The target was a DUF4326 domain-containing protein from Sphingomonadaceae, possibly represented here by a single domain. The site combined arginine-rich loops with an adjoining helical surface, where exposed hydrophobic side chains lay among polar and charged ones.

Target sequence: MILRTPRRHQRSRKRGATTPEGIIYCGRPTIRGNPFRADRFGHARSVRLYRRWLSRALTIGDLERLGFNQSEINGLVQWRNRLDRELPTLRGRDLQCWCPLSSRWCHVDALLEAANP

The binder was a 93-residue miniprotein whose acidic N-terminal loop and first two helices faced this site.

Starting sequence: GYDGDDDDDDEKFSKKELRELLKEFEELEESIDDIDDAKFFADNALDWMMDARIYGSEEDKKKLKRLYRNADDMETIRAFFKFMRSIIKKQIQ

Modelled complex:
């Protein structure tokens, strides 16, 4: 039984750094990465879009207005379905991304919430 | 100060992590049978390889981008995936 709340970890950028045992890497190019790139949308907006996407609150019309074509939208939908199948494996696990722990905006915070309702 | 030349994070992923990612890619690629799904993964993987500098020579980098740009069906995008994995395997060896 897990006695503590799963946490977000900041991955080290040092050469040769590895993910500690029991922590799941959630950056690109894995299914757990944020498909709404920060260099396209800005960091805060990228995370807000990710939260809406996780909650299935982004409509096809929303994605079209954001500039995604039909092929990209189809890919996003299938990718979201794969993430659904993976979410149970994330329950109770600490998750890792590159963002500083002090950052208000990280997609892994949304993943933690989705995996641990 | 510093001057950017003492940046030693060229290898953002260890060989162990690359082996694990390569296994995840192989499993994912096996499950992909739709071109839109394949392009979504390929775009993510290409961007990651550029950002993490996981490419061999400039020639390999150019070929990787060319294969991605020209992929328009499952056969051609699987050729992209195969070349991508070969580049990653070189980094592991």
């Amino acid at each position: 039984m897990i006695l503590r709340t799963p946490r977000r970890h900041q991955r080290s950028r040092k050469r040769g750094a590895t993910t500690p045992e029991g922590i799941i890497y959630c950056g690109r190019p894995t299914i757990r990465g944020n498909p709404f790139r920060a260099d396209r949308f800005g960091h805060a907006r990228s995370v807000r879009l990710y939260r809406r996407w996780l909650s299935r609150a982004l409509t096809i019309g929303d994605l079209e207005r954001l500039g995604f074509n039909q092929s990209e939208i189809n890919g996003l939908v299938q990718w979201r379905n794969r993430l659904d199948r993976e979410l149970p494996t994330l329950r109770g696990r600490d998750l890792q991304c590159w963002c500083p722990l002090s950052s208000r905006w990280c997609h892994v915070d949304a993943l933690l919430e989705a995996a641990n309702p | 100060g510093y001057d950017g030349d003492d940046d030693d994070d060229d290898e953002k992923f260890s060989k162990k992590e690359l082996r694990e990612l390569l296994k995840e890619f192989e499993e994912l690629e096996e499950s992909i049978d739709d071109i839109d799904d394949a392009k979504f993964f390929a775009d993510n993987a290409l961007d990651w390889m550029m950002d993490a500098r996981i490419y061999g020579s400039e020639e390999d980098k150019k070929k990787l981008k060319r294969l991605y740009r020209n992929a328009d069906d499952m056969e051609t995008i699987r050729a992209f995936f195969k070349f991508m994995r070969s580049i990653i395997k070189k980094q592991i060896q």

All structures and effects on binding were computed, and none was measured. Each mutant was built from, and compared with, the best binder up to that point, called the working design.

## Mutant 1: E11→Y and D51→K

E11→Y with D51→K gave a probable improvement in binding. In the binder's N-terminal loop, E11 had made no stable contact, whereas tyrosine settled against the target's W98. On helix 2, D51 had formed a salt bridge with the target's R28; lysine sat near that like charge but paired with the target's D39 instead. The binder's D43 also gained a salt bridge to the target's R37. Either the aromatic packing or the rearranged charges could have helped, and both mutations entered the working design.

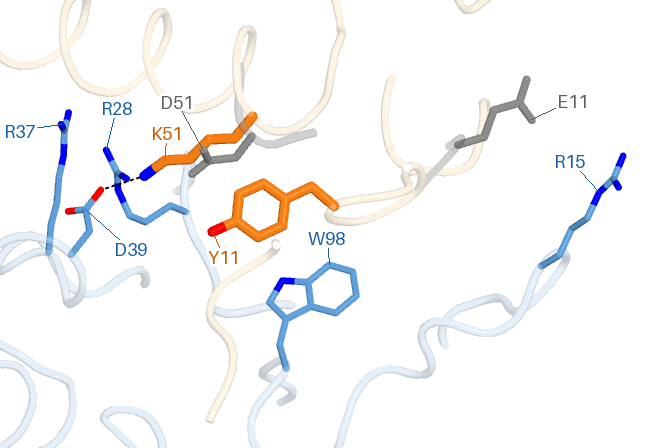
E11→Y and D51→K near target R28, D39 and W98, with old side chains in gray, new ones in orange and target residues in blue. Each close-up shows one of several predicted models, with close polar atoms joined by dashes; the text follows the consensus of the predictions, so the two can differ.

## Mutant 2: D43→E and W48→Y

Once D43→E and W48→Y were made, the binder was predicted to grip the target far more loosely than the working design. Both lay on helix 2. Glutamate kept the salt bridge to the target's R37 but came near the target's negatively charged E72. Tyrosine still touched the target's P29, as tryptophan had, and added R28. The binder shifted, and its K12 lost a backbone hydrogen bond to the target's R11. Charge repulsion or the smaller ring may have unsettled the fit, and the pair was discarded.

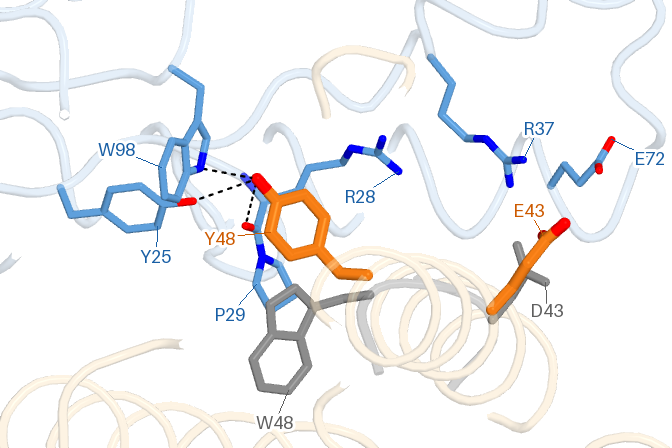
D43→E and W48→Y beside target R28, P29, R37 and E72.

## Mutant 3: D37→E

Introduced into the working design, D37→E strengthened predicted binding. The aspartate on helix 2 had rested against the target's Q78 and formed a salt bridge with R82. Glutamate preserved both contacts and also reached the target's W79. Its extra methylene group apparently supplied packing without sacrificing the charge pair. The mutation was carried forward.

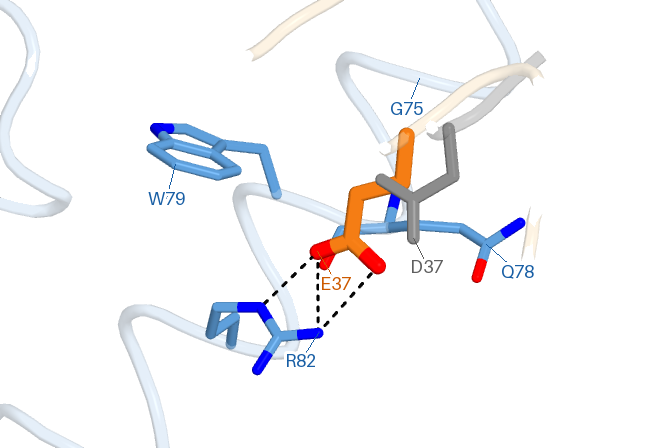
D37→E with target G75, Q78, W79 and R82.

## Mutant 4: I32→F

I32→F probably impaired binding. In the loop between the binder's first two helices, isoleucine had only grazed the target's W79 and R82, while phenylalanine lay against R82. Contacts rearranged elsewhere: the binder's L21 gained the target's P29, but its L28 lost W79 and its F13 lost R11. The bulkier ring seemed to make its contact at the expense of existing packing, so I32 stayed.

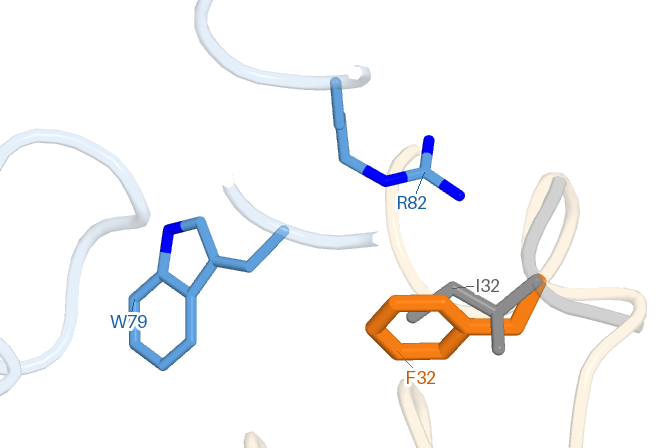
I32→F next to target W79 and R82.

## Mutant 5: D73→T

With D73→T in place, the binder was expected to hold the target about as tightly as before. Neither residue at this loop position made lasting contact with the target, which plausibly explained why removing the charge mattered so little. The mutation was not kept.

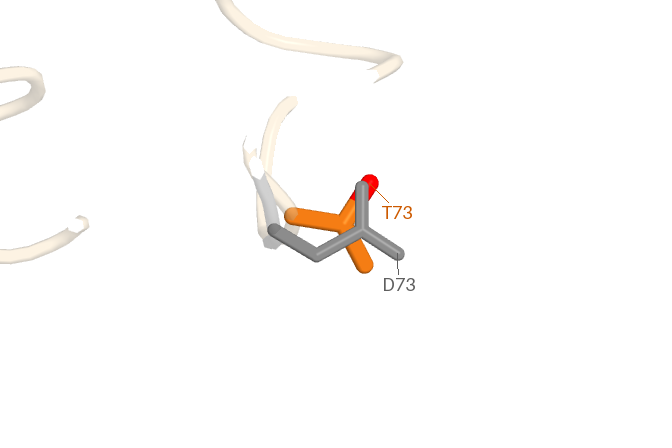
D73→T, with no target residue near enough to be drawn.

## Mutant 6: E37→Q

Swapped into the working design, E37→Q greatly weakened predicted binding. Glutamine is about the size of glutamate but carries no charge. It hydrogen-bonded to the target's Q78 and R82, yet gave up the salt bridge to R82 and the packing against W79. The binder moved, and its L28 also lost the target's W79. Neutral hydrogen bonds were apparently a poor substitute for the charge pair, and E37 was retained.

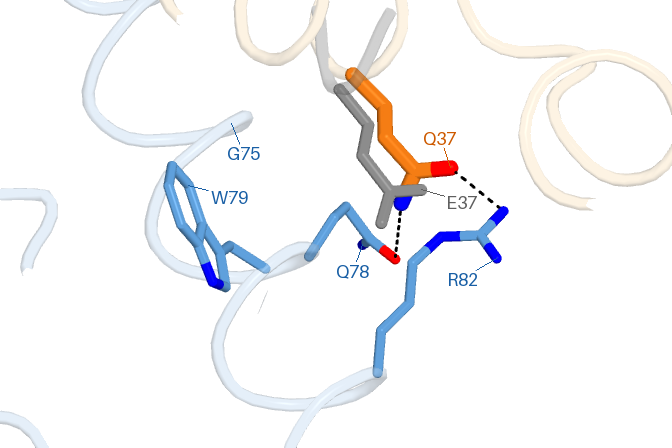
E37→Q among target G75, Q78, W79 and R82.

## Mutant 7: Y2→L

Y2→L probably made no difference to binding. At the tip of the binder's N-terminal loop, neither tyrosine nor leucine held a steady contact in this comparison, so there was seemingly little to gain or lose. The working design stood.

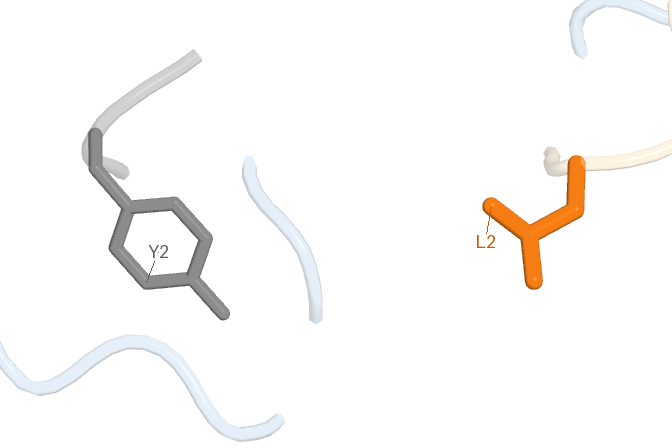
Y2→L, with the old binder overlaid on the new pose and no target residue close enough to show.

## Mutant 8: D3→N and K16→R

After D3→N and K16→R, the binder's predicted grip was about the same. Loop position 3 had no stable partner in either form. On helix 1, arginine traded lysine's salt bridge with the target's E21 for a hydrogen bond to the backbone of the target's T19. The binder's D43 also lost its salt bridge to the target's R37. These exchanges appeared to have little net effect, and neither mutation was adopted.

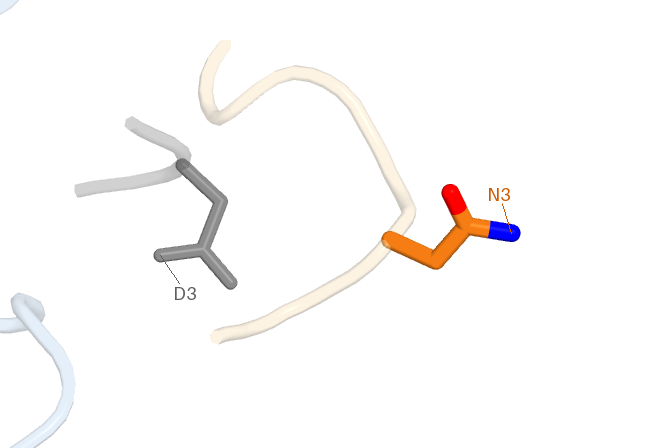
D3→N, with the old binder overlaid on the new pose and no target residue within drawing range.

## Mutant 9: D10→A and E37→D

Together, D10→A and E37→D sharply reduced predicted binding. In the N-terminal loop, D10 had merely brushed the target's R13 and W98, and alanine brushed only R13. Aspartate at binder position 37 kept the salt bridge with the target's R82 but no longer reached W79. Since this reversed mutant 3, the shorter side chain likely contributed, although D10→A may have added to the loss. Both mutations were dropped.

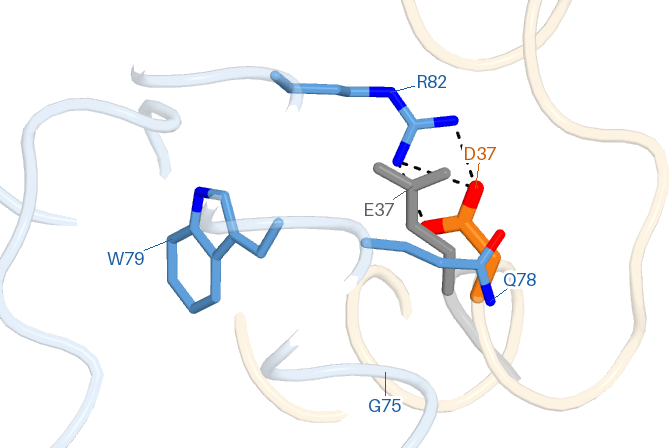
E37→D with target G75, Q78, W79 and R82.

## Mutant 10: D10→Q and D36→L

D10→Q with D36→L was a probable setback for binding. Glutamine in the loop made only glancing contact with the target's R13. On helix 2, D36 had packed against and hydrogen-bonded to the target's S71 and N74, which leucine scarcely touched. The binder shifted, and its L28 and E37 both lost the target's W79. A nonpolar side chain cannot satisfy such polar partners, a plausible cause, though the two mutations were not separated. Neither was kept.

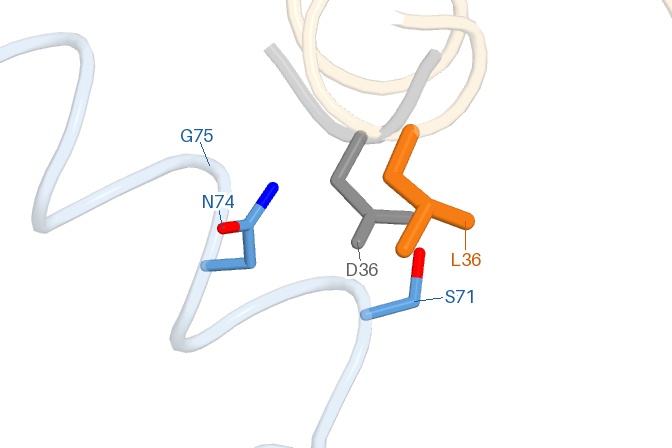
D36→L facing target S71, N74 and G75.

## Mutant 11: D5→W and D43→E

Once D5→W and D43→E were made, the binder was predicted to hold on about as well as the working design. Loop position 5 moved its packing from the target's C99 to W98. Glutamate at binder position 43 lost aspartate's bonds to the target's R37 and again approached E72. The new aromatic contact may have offset that loss, or D43→E may have been mild, which would implicate W48→Y in mutant 2. The pair was set aside.

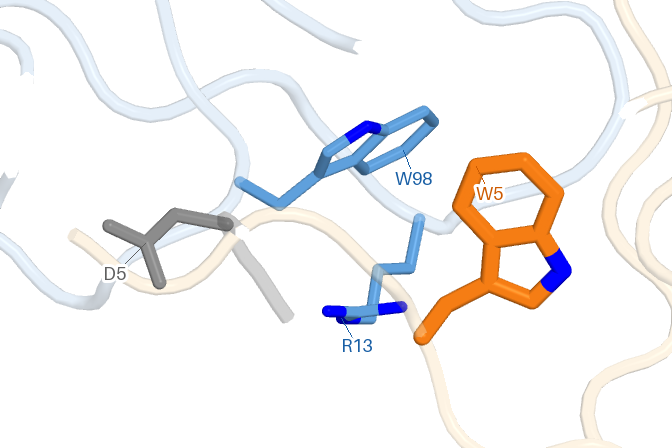
D5→W near target R13 and W98, with the old binder overlaid on the new pose.

## Mutant 12: K12→H and F40→L

Placed in the working design, K12→H and F40→L boosted predicted binding. In the loop, K12 had held a positive charge near the target's R15. Histidine, usually neutral, kept the backbone hydrogen bond to the target's R11, added one to the backbone of R13, and lay against R13 and R15. On helix 2, leucine retained phenylalanine's contacts with the target's L76 and W79 but gave up P35 and G75.

Elsewhere, the binder's S31 gained a backbone hydrogen bond to the target's R82, while its K51 lost the salt bridge to D39. Relief of repulsion, a better fit for the smaller hydrophobic residue, or both could explain the gain. Both mutations were carried forward.

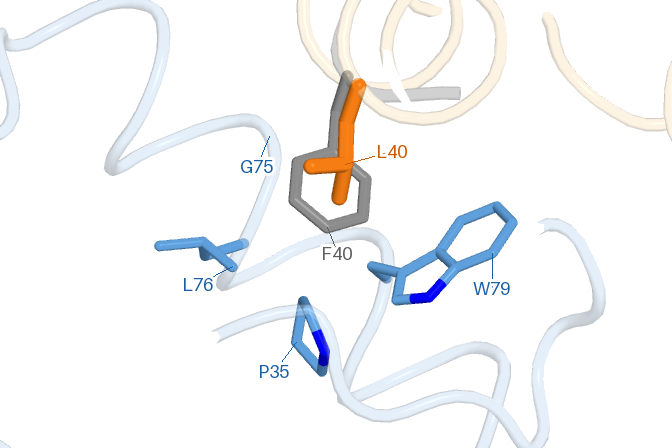
F40→L with target P35, G75, L76 and W79.

## Mutant 13: D43→Y

D43→Y was probably neutral for binding. Tyrosine on helix 2 replaced the salt bridge to the target's R37 with packing against that same arginine, and the binder's D47 lost its salt bridge to the target's R28. Aromatic rings often lie favorably against arginine, which may have compensated. A negative charge thus seemed dispensable here, but D43 remained.

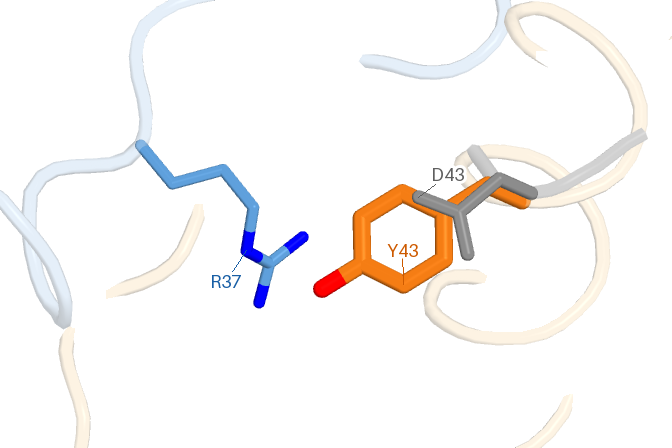
D43→Y beside target R37.

## Mutant 14: D5→G and D47→A

With D5→G and D47→A, the binder was expected to grip more loosely. Glycine in the loop lost the backbone hydrogen bond to the target's R13, perhaps through added flexibility. On helix 2, D47 had bridged the target's R28 and R37, whereas the small, uncharged alanine hardly reached either. The binder's L28 and E37 also lost the target's W79. Removing two salt bridges was a plausible cause, but glycine's share was unresolved. The pair was rejected.

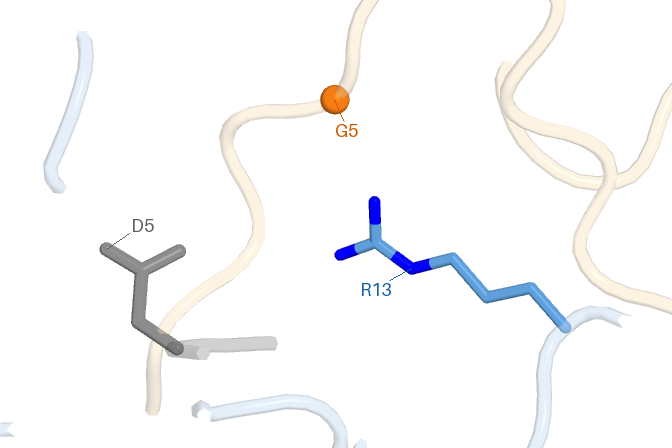
D5→G near target R13, with the old binder overlaid on the new pose.

## Mutant 15: D8→P and N44→M

Swapped in together, D8→P and N44→M left predicted binding essentially unchanged. Proline in the loop gave up a salt bridge to the target's R13 but still packed there and added W98. On helix 2, methionine extended asparagine's contacts with the target's R28 and P29 to P35 and W79. The broader packing may only have balanced the lost charge pair, and neither mutation was adopted.

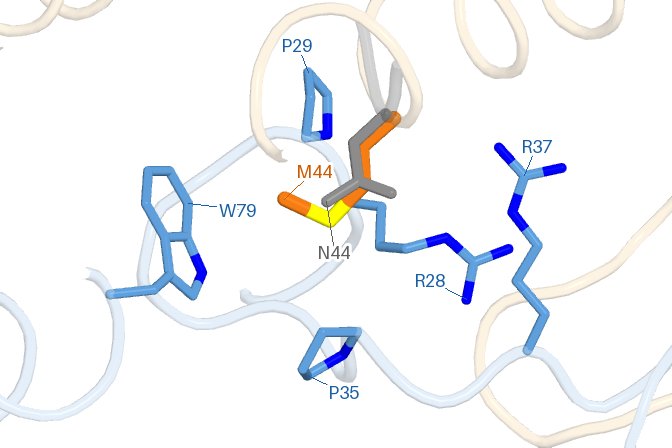
N44→M among target R28, P29, P35, R37 and W79.

## Mutant 16: L28→D

L28→D was a probable loss for binding. Leucine on helix 1 had rested on the target's W79 and R82. Aspartate barely reached R82 and formed no salt bridge with it. The binder shifted, its E37 lost the target's W79, and its F41 and A45 lost P29. Despite the nearby arginine, this position appeared to need hydrophobic bulk, so L28 stayed.

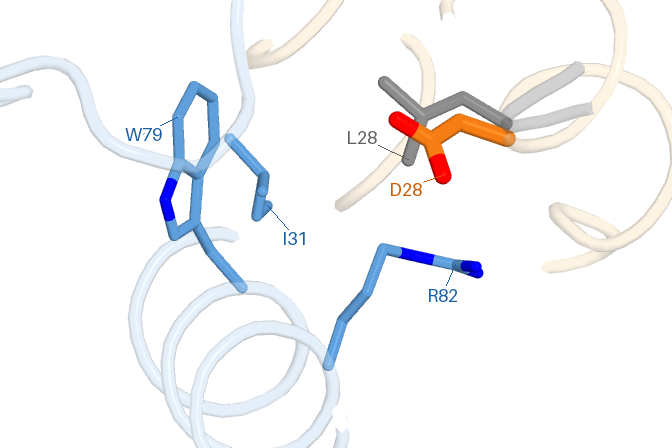
L28→D near target I31, W79 and R82.

## Mutant 17: S31→E

Once S31→E was made, the modelled grip on the target loosened. Serine on helix 1 had hydrogen-bonded to the target's R82 through both backbone and side chain. Glutamate formed a salt bridge instead, but the binder's L28 lost the target's W79, and its F41 and A45 lost P29. The longer side chain probably disturbed the close fit around it. The mutation was discarded.

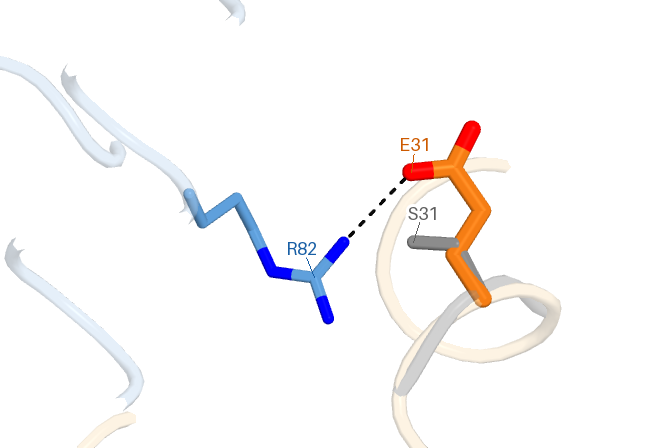
S31→E beside target R82.

## Mutant 18: D5→S and D7→S

Introduced into the N-terminal loop, D5→S and D7→S weakened predicted binding. Position 5 lost its backbone hydrogen bond to the target's R13. D7 had formed a salt bridge with the target's R28, packed along R37, A38 and D39, and hydrogen-bonded to the backbone of the last two. Serine there only grazed the target's R13. D7 looked like an anchor for the loop, although its effect was not isolated. Both aspartates were retained.

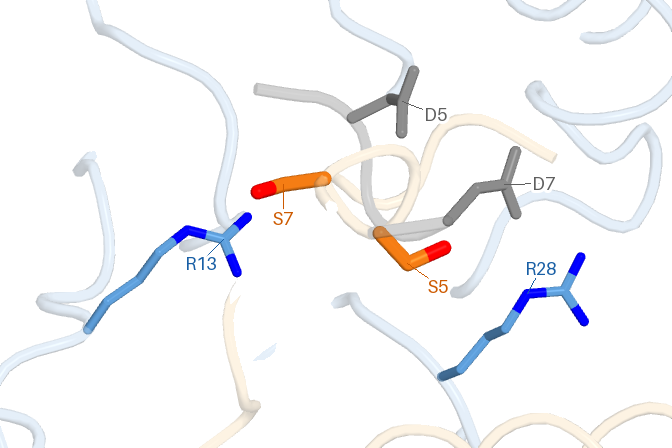
D5→S and D7→S near target R13 and R28, with the old binder overlaid on the new pose.

## Mutant 19: D8→W and K16→H

D8→W with K16→H probably impaired binding. In the loop, tryptophan lost aspartate's salt bridge and most of its packing with the target's R13. On helix 1, histidine lost lysine's faint contact with the target's E21. Unlike proline in mutant 15, the large ring found no replacement packing, which may have mattered, though K16→H could have contributed. Neither was kept.

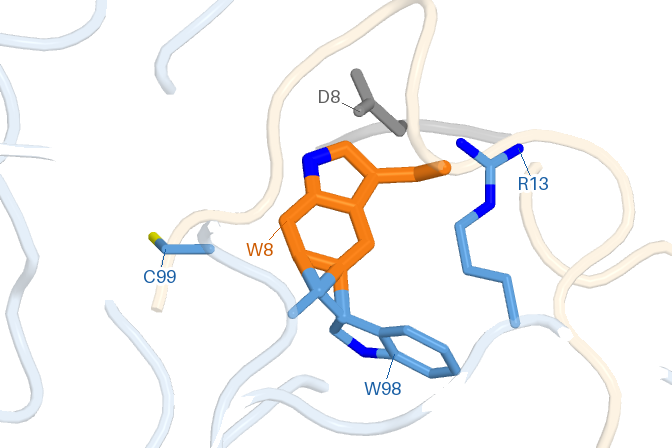
D8→W near target R13, W98 and C99.

## The final design

The best design overall was mutant 12, carrying E11→Y, K12→H, D37→E, F40→L and D51→K. It was predicted to bind far better than the starting design, with a confidently modelled interface.

Final sequence: GYDGDDDDDDYHFSKKELRELLKEFEELEESIDDIDEAKLFADNALDWMMKARIYGSEEDKKKLKRLYRNADDMETIRAFFKFMRSIIKKQIQ

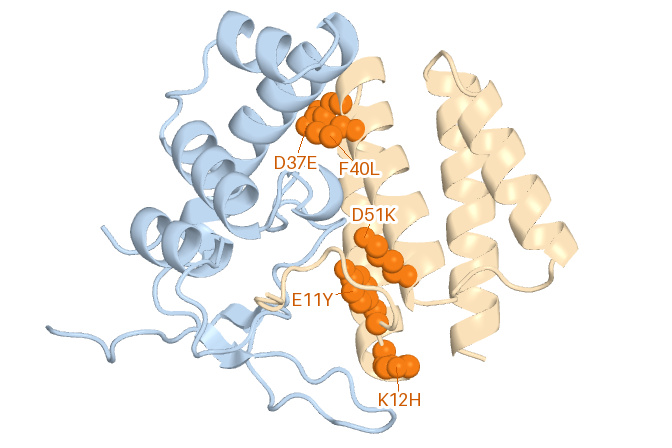
The final complex, with the target in pale blue, the binder in pale orange and the side chains that differ from the start as orange spheres.

The predictions favored a close fit around the target's W79 and R82. The clearest preference was for glutamate at binder position 37, which had both the charge to pair with R82 and the length to reach W79. Hydrophobic L28, L40 and F41 of the binder covered the same tryptophan, with a small serine at position 31 bonding to R82.

Evidence from paired mutations was less certain. It favored binder aspartates at 7 and 47 for the target's R28 and R37, a hydrogen-bonding aspartate at 36 for S71 and N74, and tryptophan at 48 against P29. In the binder's loop, it favored an aromatic residue at 11 against the target's W98, and histidine over lysine at 12 beside its arginines.

The predictions argued against shortening or neutralizing the binder's E37, putting aspartate at 28, or adding bulk at 31 or 32. A new contact was a poor trade when the packing on the target's W79 was lost with it.